# Reading side-chain changes in a minibinder against ribosomal protein uL23

The target is large ribosomal subunit protein uL23 from Lawsonia intracellularis.

Target sequence: MHPTQIILRPVITEKVTILRDSVKKVAFFVHPQSNKIEVKKAIELLFNVKVMAINVVNYTPRVRTRNRRKVHVSGCRKAYVTLAPGEKISFFEGL

Starting binder sequence: SPDEAKAAVREAREAMRHLQRRLRRLIRRAKKGPKKKRRKVRRLVRKFRRKLRKLRRRLRKVRGSAKKVKKVKKKILKIFILFLALIHDIIQ

The two are predicted to dock like this:
């Protein structure tokens, strides 16, 4: 599987930090069929960083109520990335 | 080497095509949303296209060096992935 198929998008918890600065703690939404080894390799290739650990969590599909309507919330797979000391990811570096 | 640079450009274009398909689907989904969210997405897409044009011009300029092509490719892929996340955040 190509790294761009494995790494879908970053999980955005603080927009301002991701837009202006590099980040040391990062999580990604990843392909449902991906494993830790594929995710680690994909991140290292895409961002040119060393990864110490990957923790993967699956979130099942669910239904929640919003404005008196049922909304289907799709499941997802998240990877929480622990970078090696001194490593960080910048999405806007050199722009 | 010229062969390495050529392969690097080919790989960058393939990765960009895959990400462009994902982005088009997401933009199409955003057009069905509320007026306020559509406006936010249009602003982001315009900003993304400006940044992408600059990086594509850079990619053309450095296409003879595999090392420089790979560097520019990574910047382009980072921007695609970031803008996918930003647009997803708006339309959720």
């Amino acid at each position: 599987m190509h790294p761009t198929q494995i790494i879908l998008r970053p999980v955005i918890t603080e927009k301002v930090t991701i837009l202006r600065d590099s980040v040391k703690k990062v999580a990604f939404f990843v392909h449902p069929q991906s494993n830790k080894i594929e995710v680690k390799k994909a991140i290292e290739l895409l961002f040119n960083v060393k990864v110490m650990a990957i923790n993967v969590v699956n979130y099942t599909p669910r239904v929640r109520t919003r404005n008196r309507r049922k909304v289907h919330v799709s499941g997802c797979r998240k990877a929480y990335v622990t970078l090696a000391p001194g490593e960080k990811i910048s999405f806007f570096e050199g722009l | 080497s010229p062969d390495e640079a050529k392969a690097a450009v080919r790989e960058a274009r393939e990765a960009m095509r895959h990400l462009q398909r994902r982005l088009r689907r997401l933009i199409r989904r955003a057009k069905k949303g509320p007026k306020k969210k559509r406006r936010k997405v249009r602003r982001l897409v315009r900003k993304f296209r400006r940044k992408l044009r600059k990086l594509r011009r850079r990619l053309r300029k450095v296409r003879g060096s595999a090392k420089k092509v790979k560097k520019v490719k990574k910047k382009i892929l980072k921007i695609f992935i970031l803008f996918l996340a930003l647009i997803h955040d708006i339309i959720q």

All structures and binding outcomes here are computer predictions, not measurements.

## Binder helices 1 and 3 around target Thr4 and Phe91

The first variant puts Leu19Thr and Leu84Pro into the starting design, and the predicted call is reduced binding. Binder Leu19, in helix 1, originally rests against target Thr4, while Leu84, in helix 3, only grazes target Leu8 and Arg9. The variant has no reliable placement on the target. Threonine shortens a hydrophobic side chain and proline interrupts helical hydrogen bonding, so either could be responsible. The starting design remains the current lead.

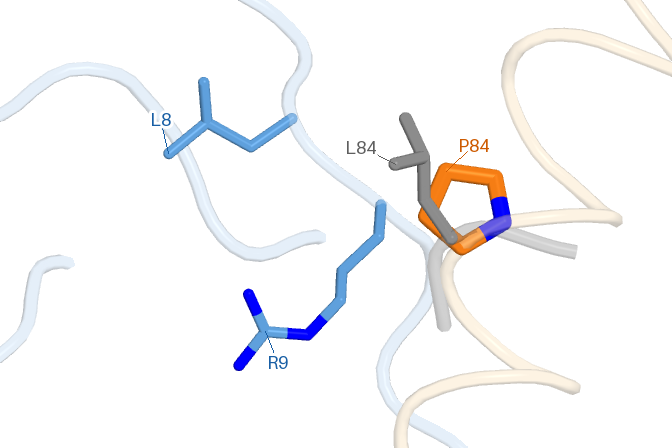
Leu84Pro beside target Leu8 and Arg9, with the old side chain in gray, the new one in orange and target residues in blue. Throughout, dashed lines are the polar contacts of just the one model drawn; the text follows the consensus of the predictions, so the two can differ.

Leu19Ser alone is predicted to leave the binder holding the target less tightly. The pose becomes uncertain, so serine's contacts can't be read. A small polar side chain probably can't cover target Thr4 as leucine does, and it also favors a helix less.

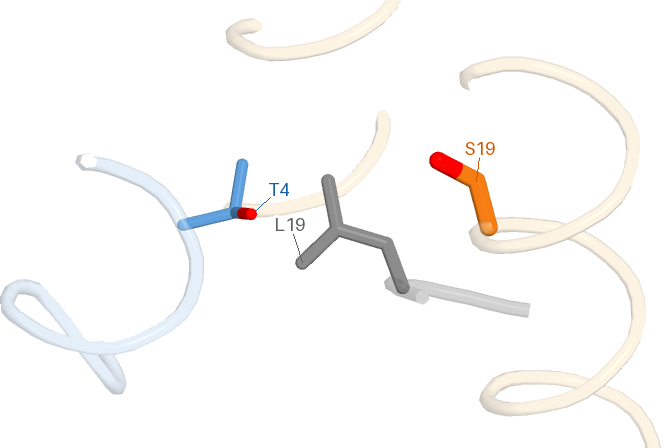
Leu19Ser beside target Thr4.

With Leu77Pro and Leu86Pro, the binder is expected to grip worse. In the current lead, Leu77 sits against target Thr4 and Leu46, and Leu86 just brushes the target's own Leu19. No dependable pose emerges for the variant. Proline lacks the backbone NH that a helix uses for hydrogen bonding, so two of them may distort helix 3, which supplies most of the interface.

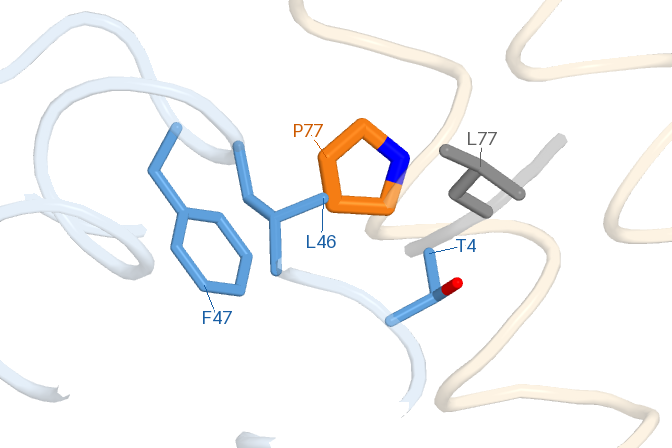
Leu77Pro with target Thr4, Leu46 and Phe47.

The computed effect of Ala15Ser plus Leu82Lys is weaker engagement than the current lead. Binder Ala15 hardly reaches target His2 and Thr4, whereas Leu82 lies against the rings of target Phe91 and Phe92. Putting a charge on that aromatic surface looks the likelier problem, but the changes come together and the new arrangement is unresolved.

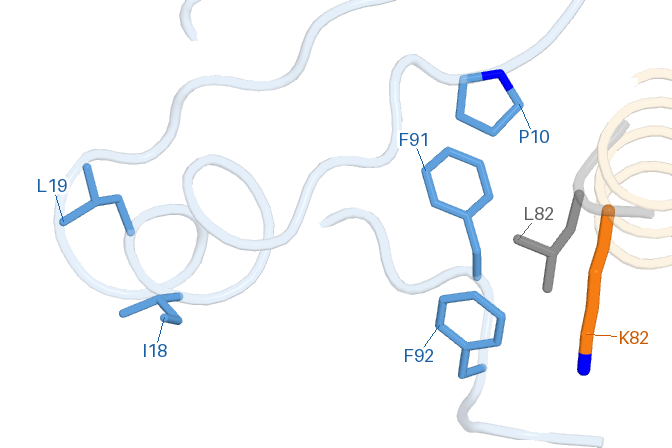
Leu82Lys with target Pro10, Ile18, Leu19, Phe91 and Phe92.

For Leu77Ser, the predicted call is reduced binding. This replaces the leucine against target Thr4 and Leu46 without introducing a proline, and the binder again lacks a trustworthy pose. The simplest reading of both serine and proline is that position 77 needs a helix-friendly hydrophobic side chain with enough reach.

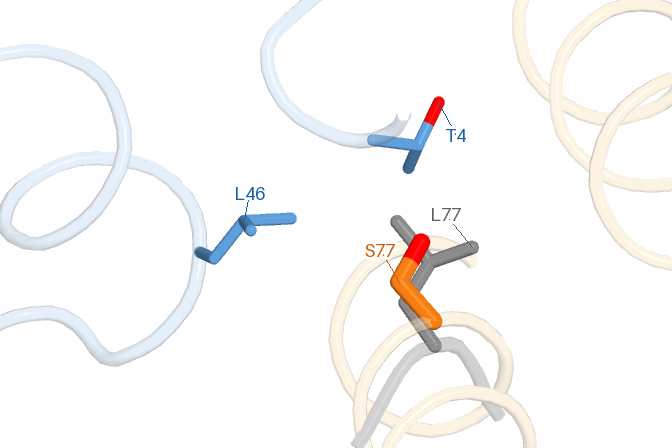
Leu77Ser next to target Thr4 and Leu46.

Leu19Glu with Phe83Trp probably loosens binding, according to the prediction. Binder Leu19 contacts target Thr4, Phe83 has no consistent target partner, and neither replacement can be placed reliably. Tryptophan's share is unknown. Still, threonine, serine and glutamate at position 19 all appear in weaker variants, which suggests a preference for a nonpolar residue. The starting design is still the current lead.

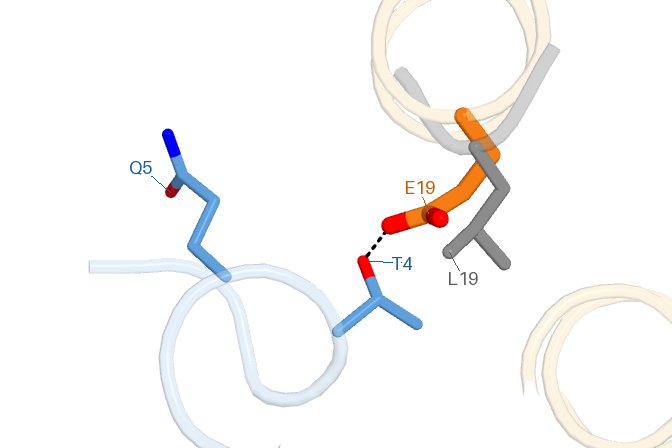
Leu19Glu near target Thr4 and Gln5.

## Binder helix 3 beside the target's Leu8 to Pro10 strand

With Ile81Met, the binder is predicted to grip far better. The isoleucine, in helix 3, contacts target Arg9 and Pro10. Methionine keeps target Pro10 and trades Arg9 for Ile7 and Phe91. Its longer, unbranched side chain seems to reach a hydrophobic patch where the target's N-terminal stretch meets its C-terminal loop. Methionine also suits a helix better than beta-branched isoleucine does. This variant becomes the current lead.

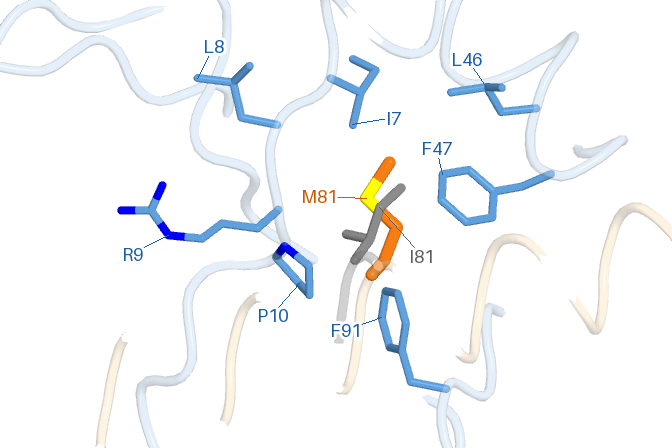
Ile81Met among target Ile7, Arg9, Pro10, Phe47 and Phe91.

The modelled effect of Leu82Met plus Ala85Val is a large drop in engagement. In the current lead, Leu82 touches target Leu19, Phe91 and Phe92, and Ala85 fits against target Pro10 and Ile12. The variant's position is too uncertain to interpret. Valine may crowd a spot sized for a methyl group, or methionine may fit less well than leucine; the pair doesn't separate these possibilities.

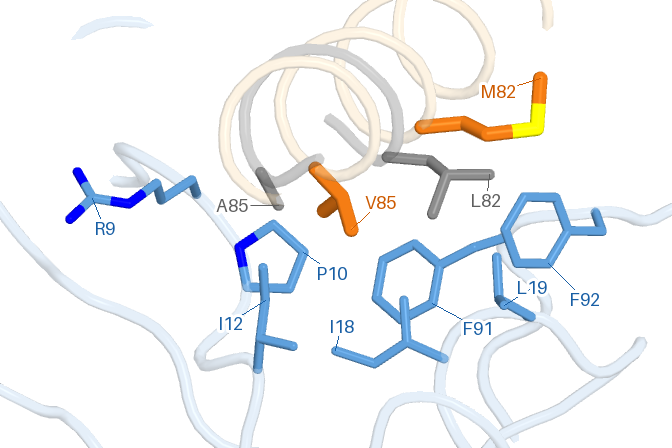
Leu82Met and Ala85Val with target Pro10, Ile12, Leu19, Phe91 and Phe92.

For Lys78Tyr with Leu84Trp, the predicted call is sharply reduced binding. Binder Lys78 lies along target Phe47 and Phe91 and hydrogen bonds to the backbone of target Ser90, while Leu84 skims target Leu8 and Arg9. Two bulky rings could obstruct the approach of helix 3, although without a credible new pose that remains a guess.

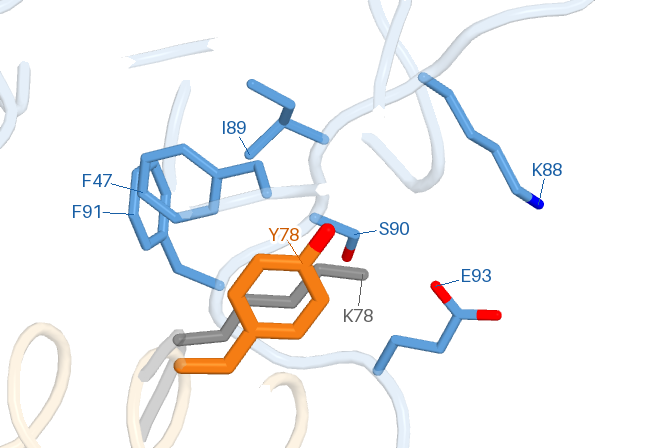
Lys78Tyr with target Phe47, Ile89, Ser90 and Phe91.

Ala85Trp is expected to leave the binder holding on much less tightly. Alanine meets target Pro10 and Ile12. Tryptophan spreads over target Ile7, Leu8, Arg9, Pro10, Phe47 and Phe91, and hydrogen bonds to the Leu8 backbone, but the whole binder shifts. Binder Glu11 gains contact with target His2 and backbone hydrogen bonds to target Met1 and His2. Meanwhile binder His18, Arg22 and Lys78 lose their packing against target His2, Leu8 and Phe91, respectively.

The ring apparently can't fit without displacing the binder, so a residue can gain contacts while the interface as a whole suffers.

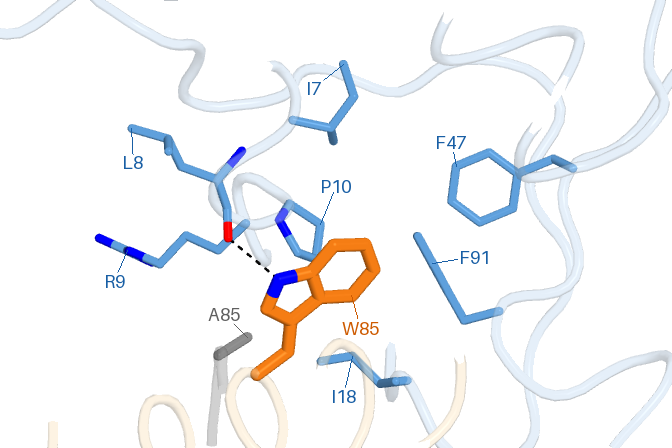
Ala85Trp among target Ile7, Leu8, Arg9, Pro10, Phe47 and Phe91.

With Leu84Lys, the binder's predicted grip is far worse. Leucine makes only glancing contact with target Leu8 and Arg9, and the variant has no settled pose, so the contacts don't explain a loss this large. Lysine might repel target Arg9, or leucine might support the binder's own fold. Ile81Met remains the only change carried forward.

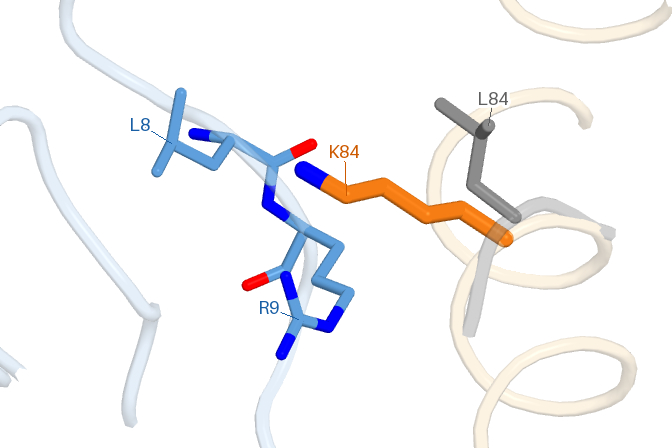
Leu84Lys laid onto the earlier design's pose, beside target Leu8 and Arg9.

## Binder helix 3 along target Leu46, Phe47 and the C-terminal loop

The computed effect of Leu77Met is improved engagement relative to the current lead. Both side chains rest on target Leu46, and elsewhere binder Leu86 loses contact with target Ile12, so the contacts offer no clear reason for the gain. Flexible methionine may settle more comfortably while keeping the hydrophobic reach that serine and proline lack. Leu77Met joins Ile81Met in the current lead.

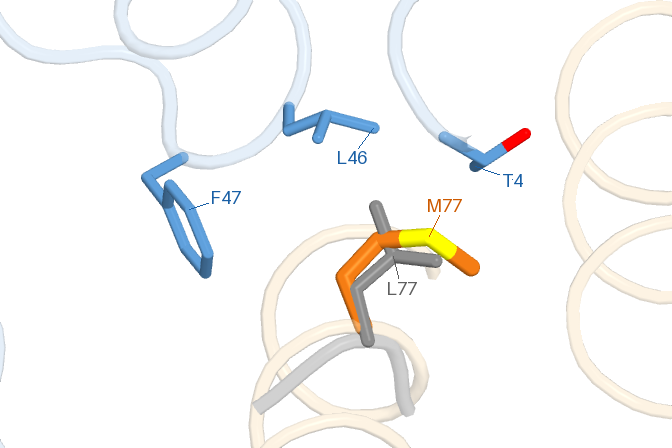
Leu77Met with target Thr4, Leu46 and Phe47.

For Lys74Gln, the predicted call is essentially unchanged binding. Lysine lies against target Phe47 and hydrogen bonds to its backbone. Glutamine gives up the bond but touches both Phe47 and Asn48 of the target. The charge and that bond therefore seem dispensable here, or the new contact compensates. The current lead keeps Lys74.

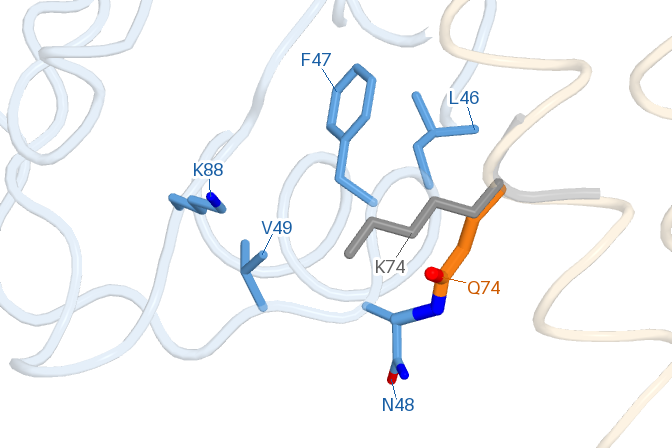
Lys74Gln near target Phe47, Asn48 and Lys88.

Ile79Leu with Phe83Ala probably tightens binding, going by the prediction. Neither original residue touches the target consistently. Leu79 now reaches Leu95, the target's last residue, while Ala83 stays out of steady contact. Elsewhere, binder His18 picks up target Thr4, Lys73 bonds to the backbone of target Leu45, and Lys74 moves its hydrogen bond from the backbone of target Phe47 to that of Lys88. Binder Leu82 loses target Phe92.

The new contact between leucines is a plausible cause, but removing the phenylalanine ring could also let the helices settle differently. Both changes enter the current lead.

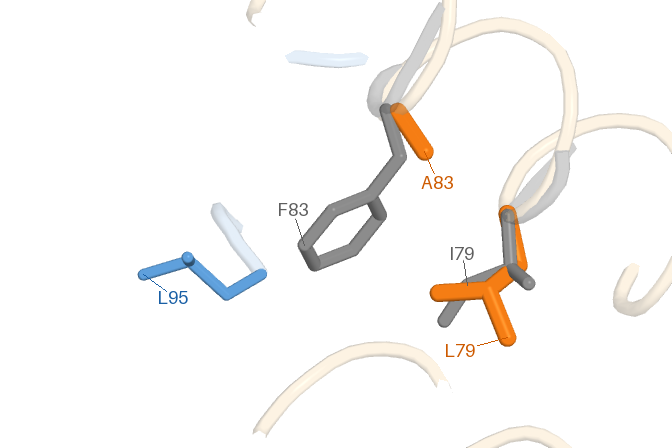
Ile79Leu and Phe83Ala with target Leu95.

With Lys70Met and Lys74Arg, the modelled grip is worse. Binder Lys70 only brushes target Asn48, and methionine finds no lasting partner. Arg74 contacts target Phe47 and Asn48 but lacks lysine's bond to the target Lys88 backbone. Binder His18 gains a hydrogen bond to target Thr4, yet Glu14 loses target His2, and binder Arg22 and Lys73 lose their bonds to the backbones of target Ile7 and Leu45. These scattered losses may outweigh the gain, though neither change can be singled out.

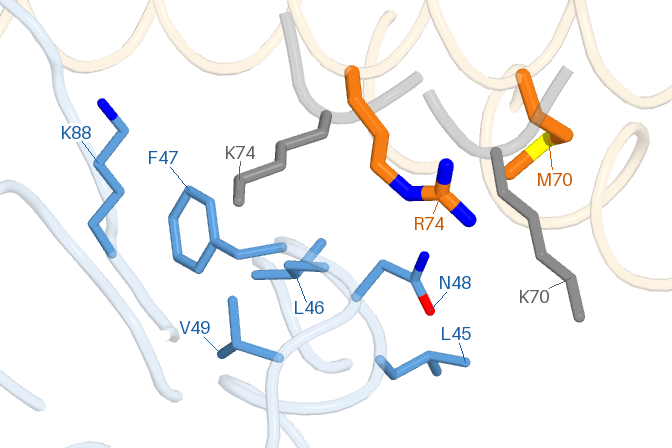
Lys70Met and Lys74Arg near target Leu45, Phe47, Asn48 and Lys88.

The predicted effect of Glu14Leu plus Lys74Ile is reduced engagement. Position 14, in binder helix 1, touches target His2 either way. Ile74 keeps target Phe47, but its side chain can't hydrogen bond to target Lys88. Binder Lys73 again loses its bond to target Leu45, while His18 and Met77 come away from target Thr4 and Phe47, respectively.

Both weaker variants at position 74 lose the bonds to target Leu45 and Lys88, hinting that these help the current lead. However, each carries a second change, and glutamine is tolerated in an earlier lead that has neither bond.

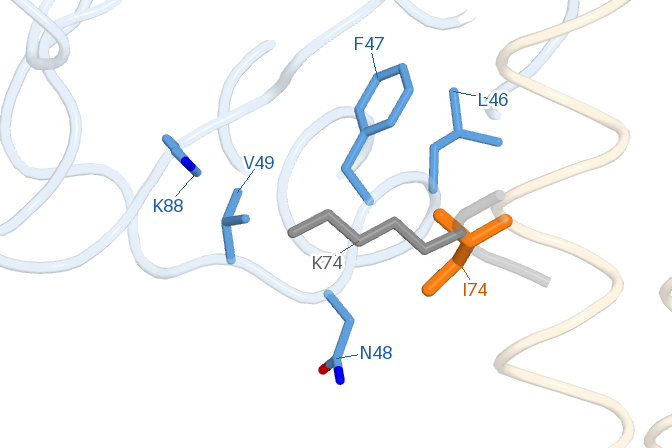
Lys74Ile near target Phe47, Asn48 and Lys88.

For Lys78Ser with His88Glu, the predicted call is about the same binding. Binder Lys78 contacts target Phe47, Ile89 and Phe91 and bonds to the Ser90 backbone; serine retains only Phe91. Glu88, like histidine, sits against target Arg9. Binder Phe48 gains target Leu95, and binder Lys51 bonds to the backbone of target Gly94. Those helix 2 gains, or a negative charge near target Arg9, may offset the loss, or Lys78 may matter less than its contacts suggest. Neither change is kept.

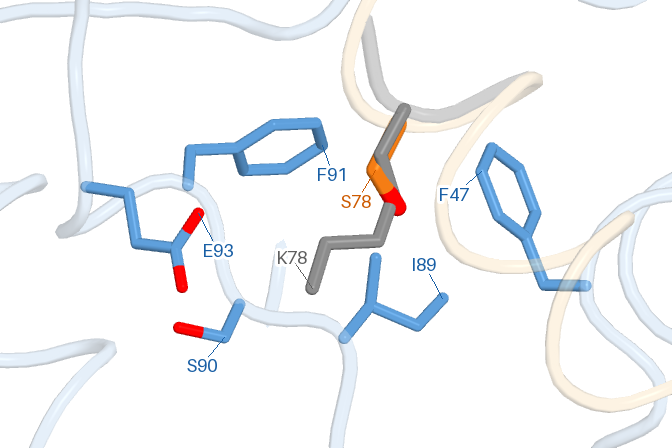
Lys78Ser with target Phe47, Ile89, Ser90 and Phe91.

## Binder helix 1 and the target's N-terminal stretch

Ala15Lys is expected to leave the binder holding about as tightly as the current lead. Alanine scarcely meets target His2, Thr4 and Leu46, whereas lysine lies against target His2, Leu45 and Leu46. New hydrogen bonds link binder His18 to target His2, the binder Lys70 backbone to target Asn48, and binder Lys73 to the target Leu46 backbone. Binder Glu14 loses target His2. The cost of confining a flexible, charged side chain may cancel the additions. Ala15 stays.

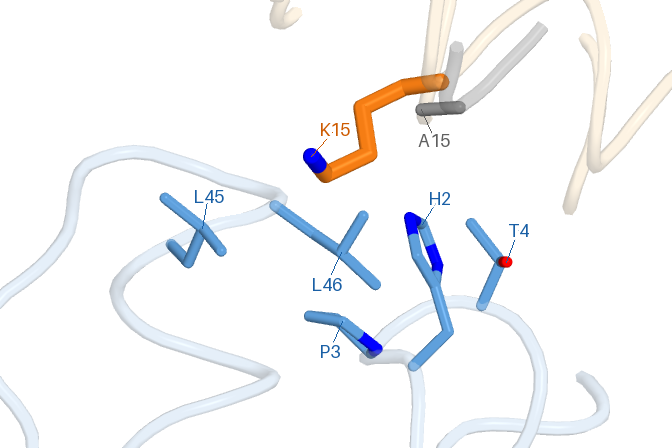
Ala15Lys with target His2, Thr4, Leu45 and Leu46.

With Arg22Tyr, the binder is predicted to grip far worse. Arginine hydrogen bonds to the backbones of target Thr4, Ile7 and Leu8, and also leans on Leu8. The tyrosine variant can't be positioned with any certainty. Arginine's guanidinium group can donate to several backbone carbonyls at once, which a single hydroxyl can't match, so the change probably removes an anchor. The current lead keeps Arg22.

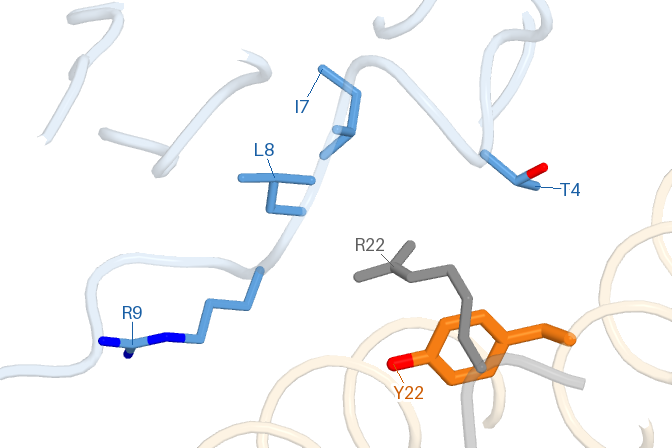
Arg22Tyr beside target Thr4, Ile7, Leu8 and Arg9.

## The whole interface

The best design overall carries Leu77Met, Ile79Leu, Ile81Met and Phe83Ala. It is predicted to bind far better than the starting design, with a confidently modelled interface.

Final binder sequence: SPDEAKAAVREAREAMRHLQRRLRRLIRRAKKGPKKKRRKVRRLVRKFRRKLRKLRRRLRKVRGSAKKVKKVKKKIMKLFMLALALIHDIIQ

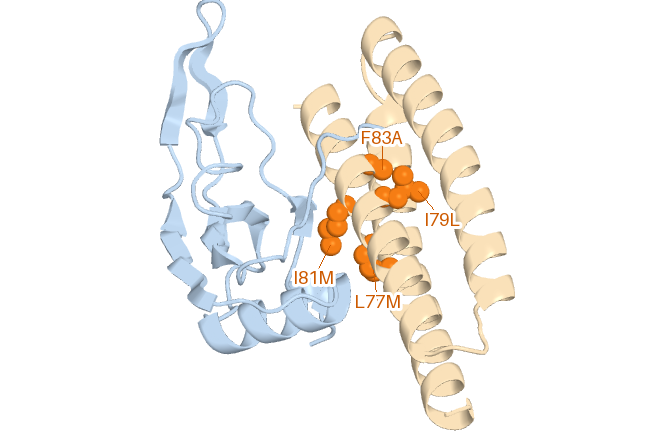
The final complex, with the target in pale blue, the binder in pale orange and side chains that differ from the start as orange spheres.

The predictions favor a hydrophobic face on binder helix 3. Met81 gives the largest gain and ends up against target Ile7, Pro10, Phe47 and Phe91, while Met77 covers target Leu46 and Phe47. Binder Leu79 and Leu82 meet the target's C-terminal loop, where Leu44, Lys47 and Lys51 of helix 2 also gather around target Leu95. Leu79's benefit is seen only together with Ala83. Position 85 appears to need a small side chain against target Pro10 and Ile12.

On helix 1, the predictions favor Arg22 for bonding to the target backbone and a nonpolar Leu19 over target Thr4. Binder positions 15, 78 and 88 look more forgiving, although the latter two change only as a pair. Position 74 does well with lysine and accepts glutamine in an earlier lead.

The changes to avoid, by these predictions, are prolines in helix 3, polar replacements at 19, 77 and probably 82, tyrosine at 22, and bulk at 85. Leu84 is also best left alone: despite its faint contact with the target, every variant that replaces it is predicted to bind less well.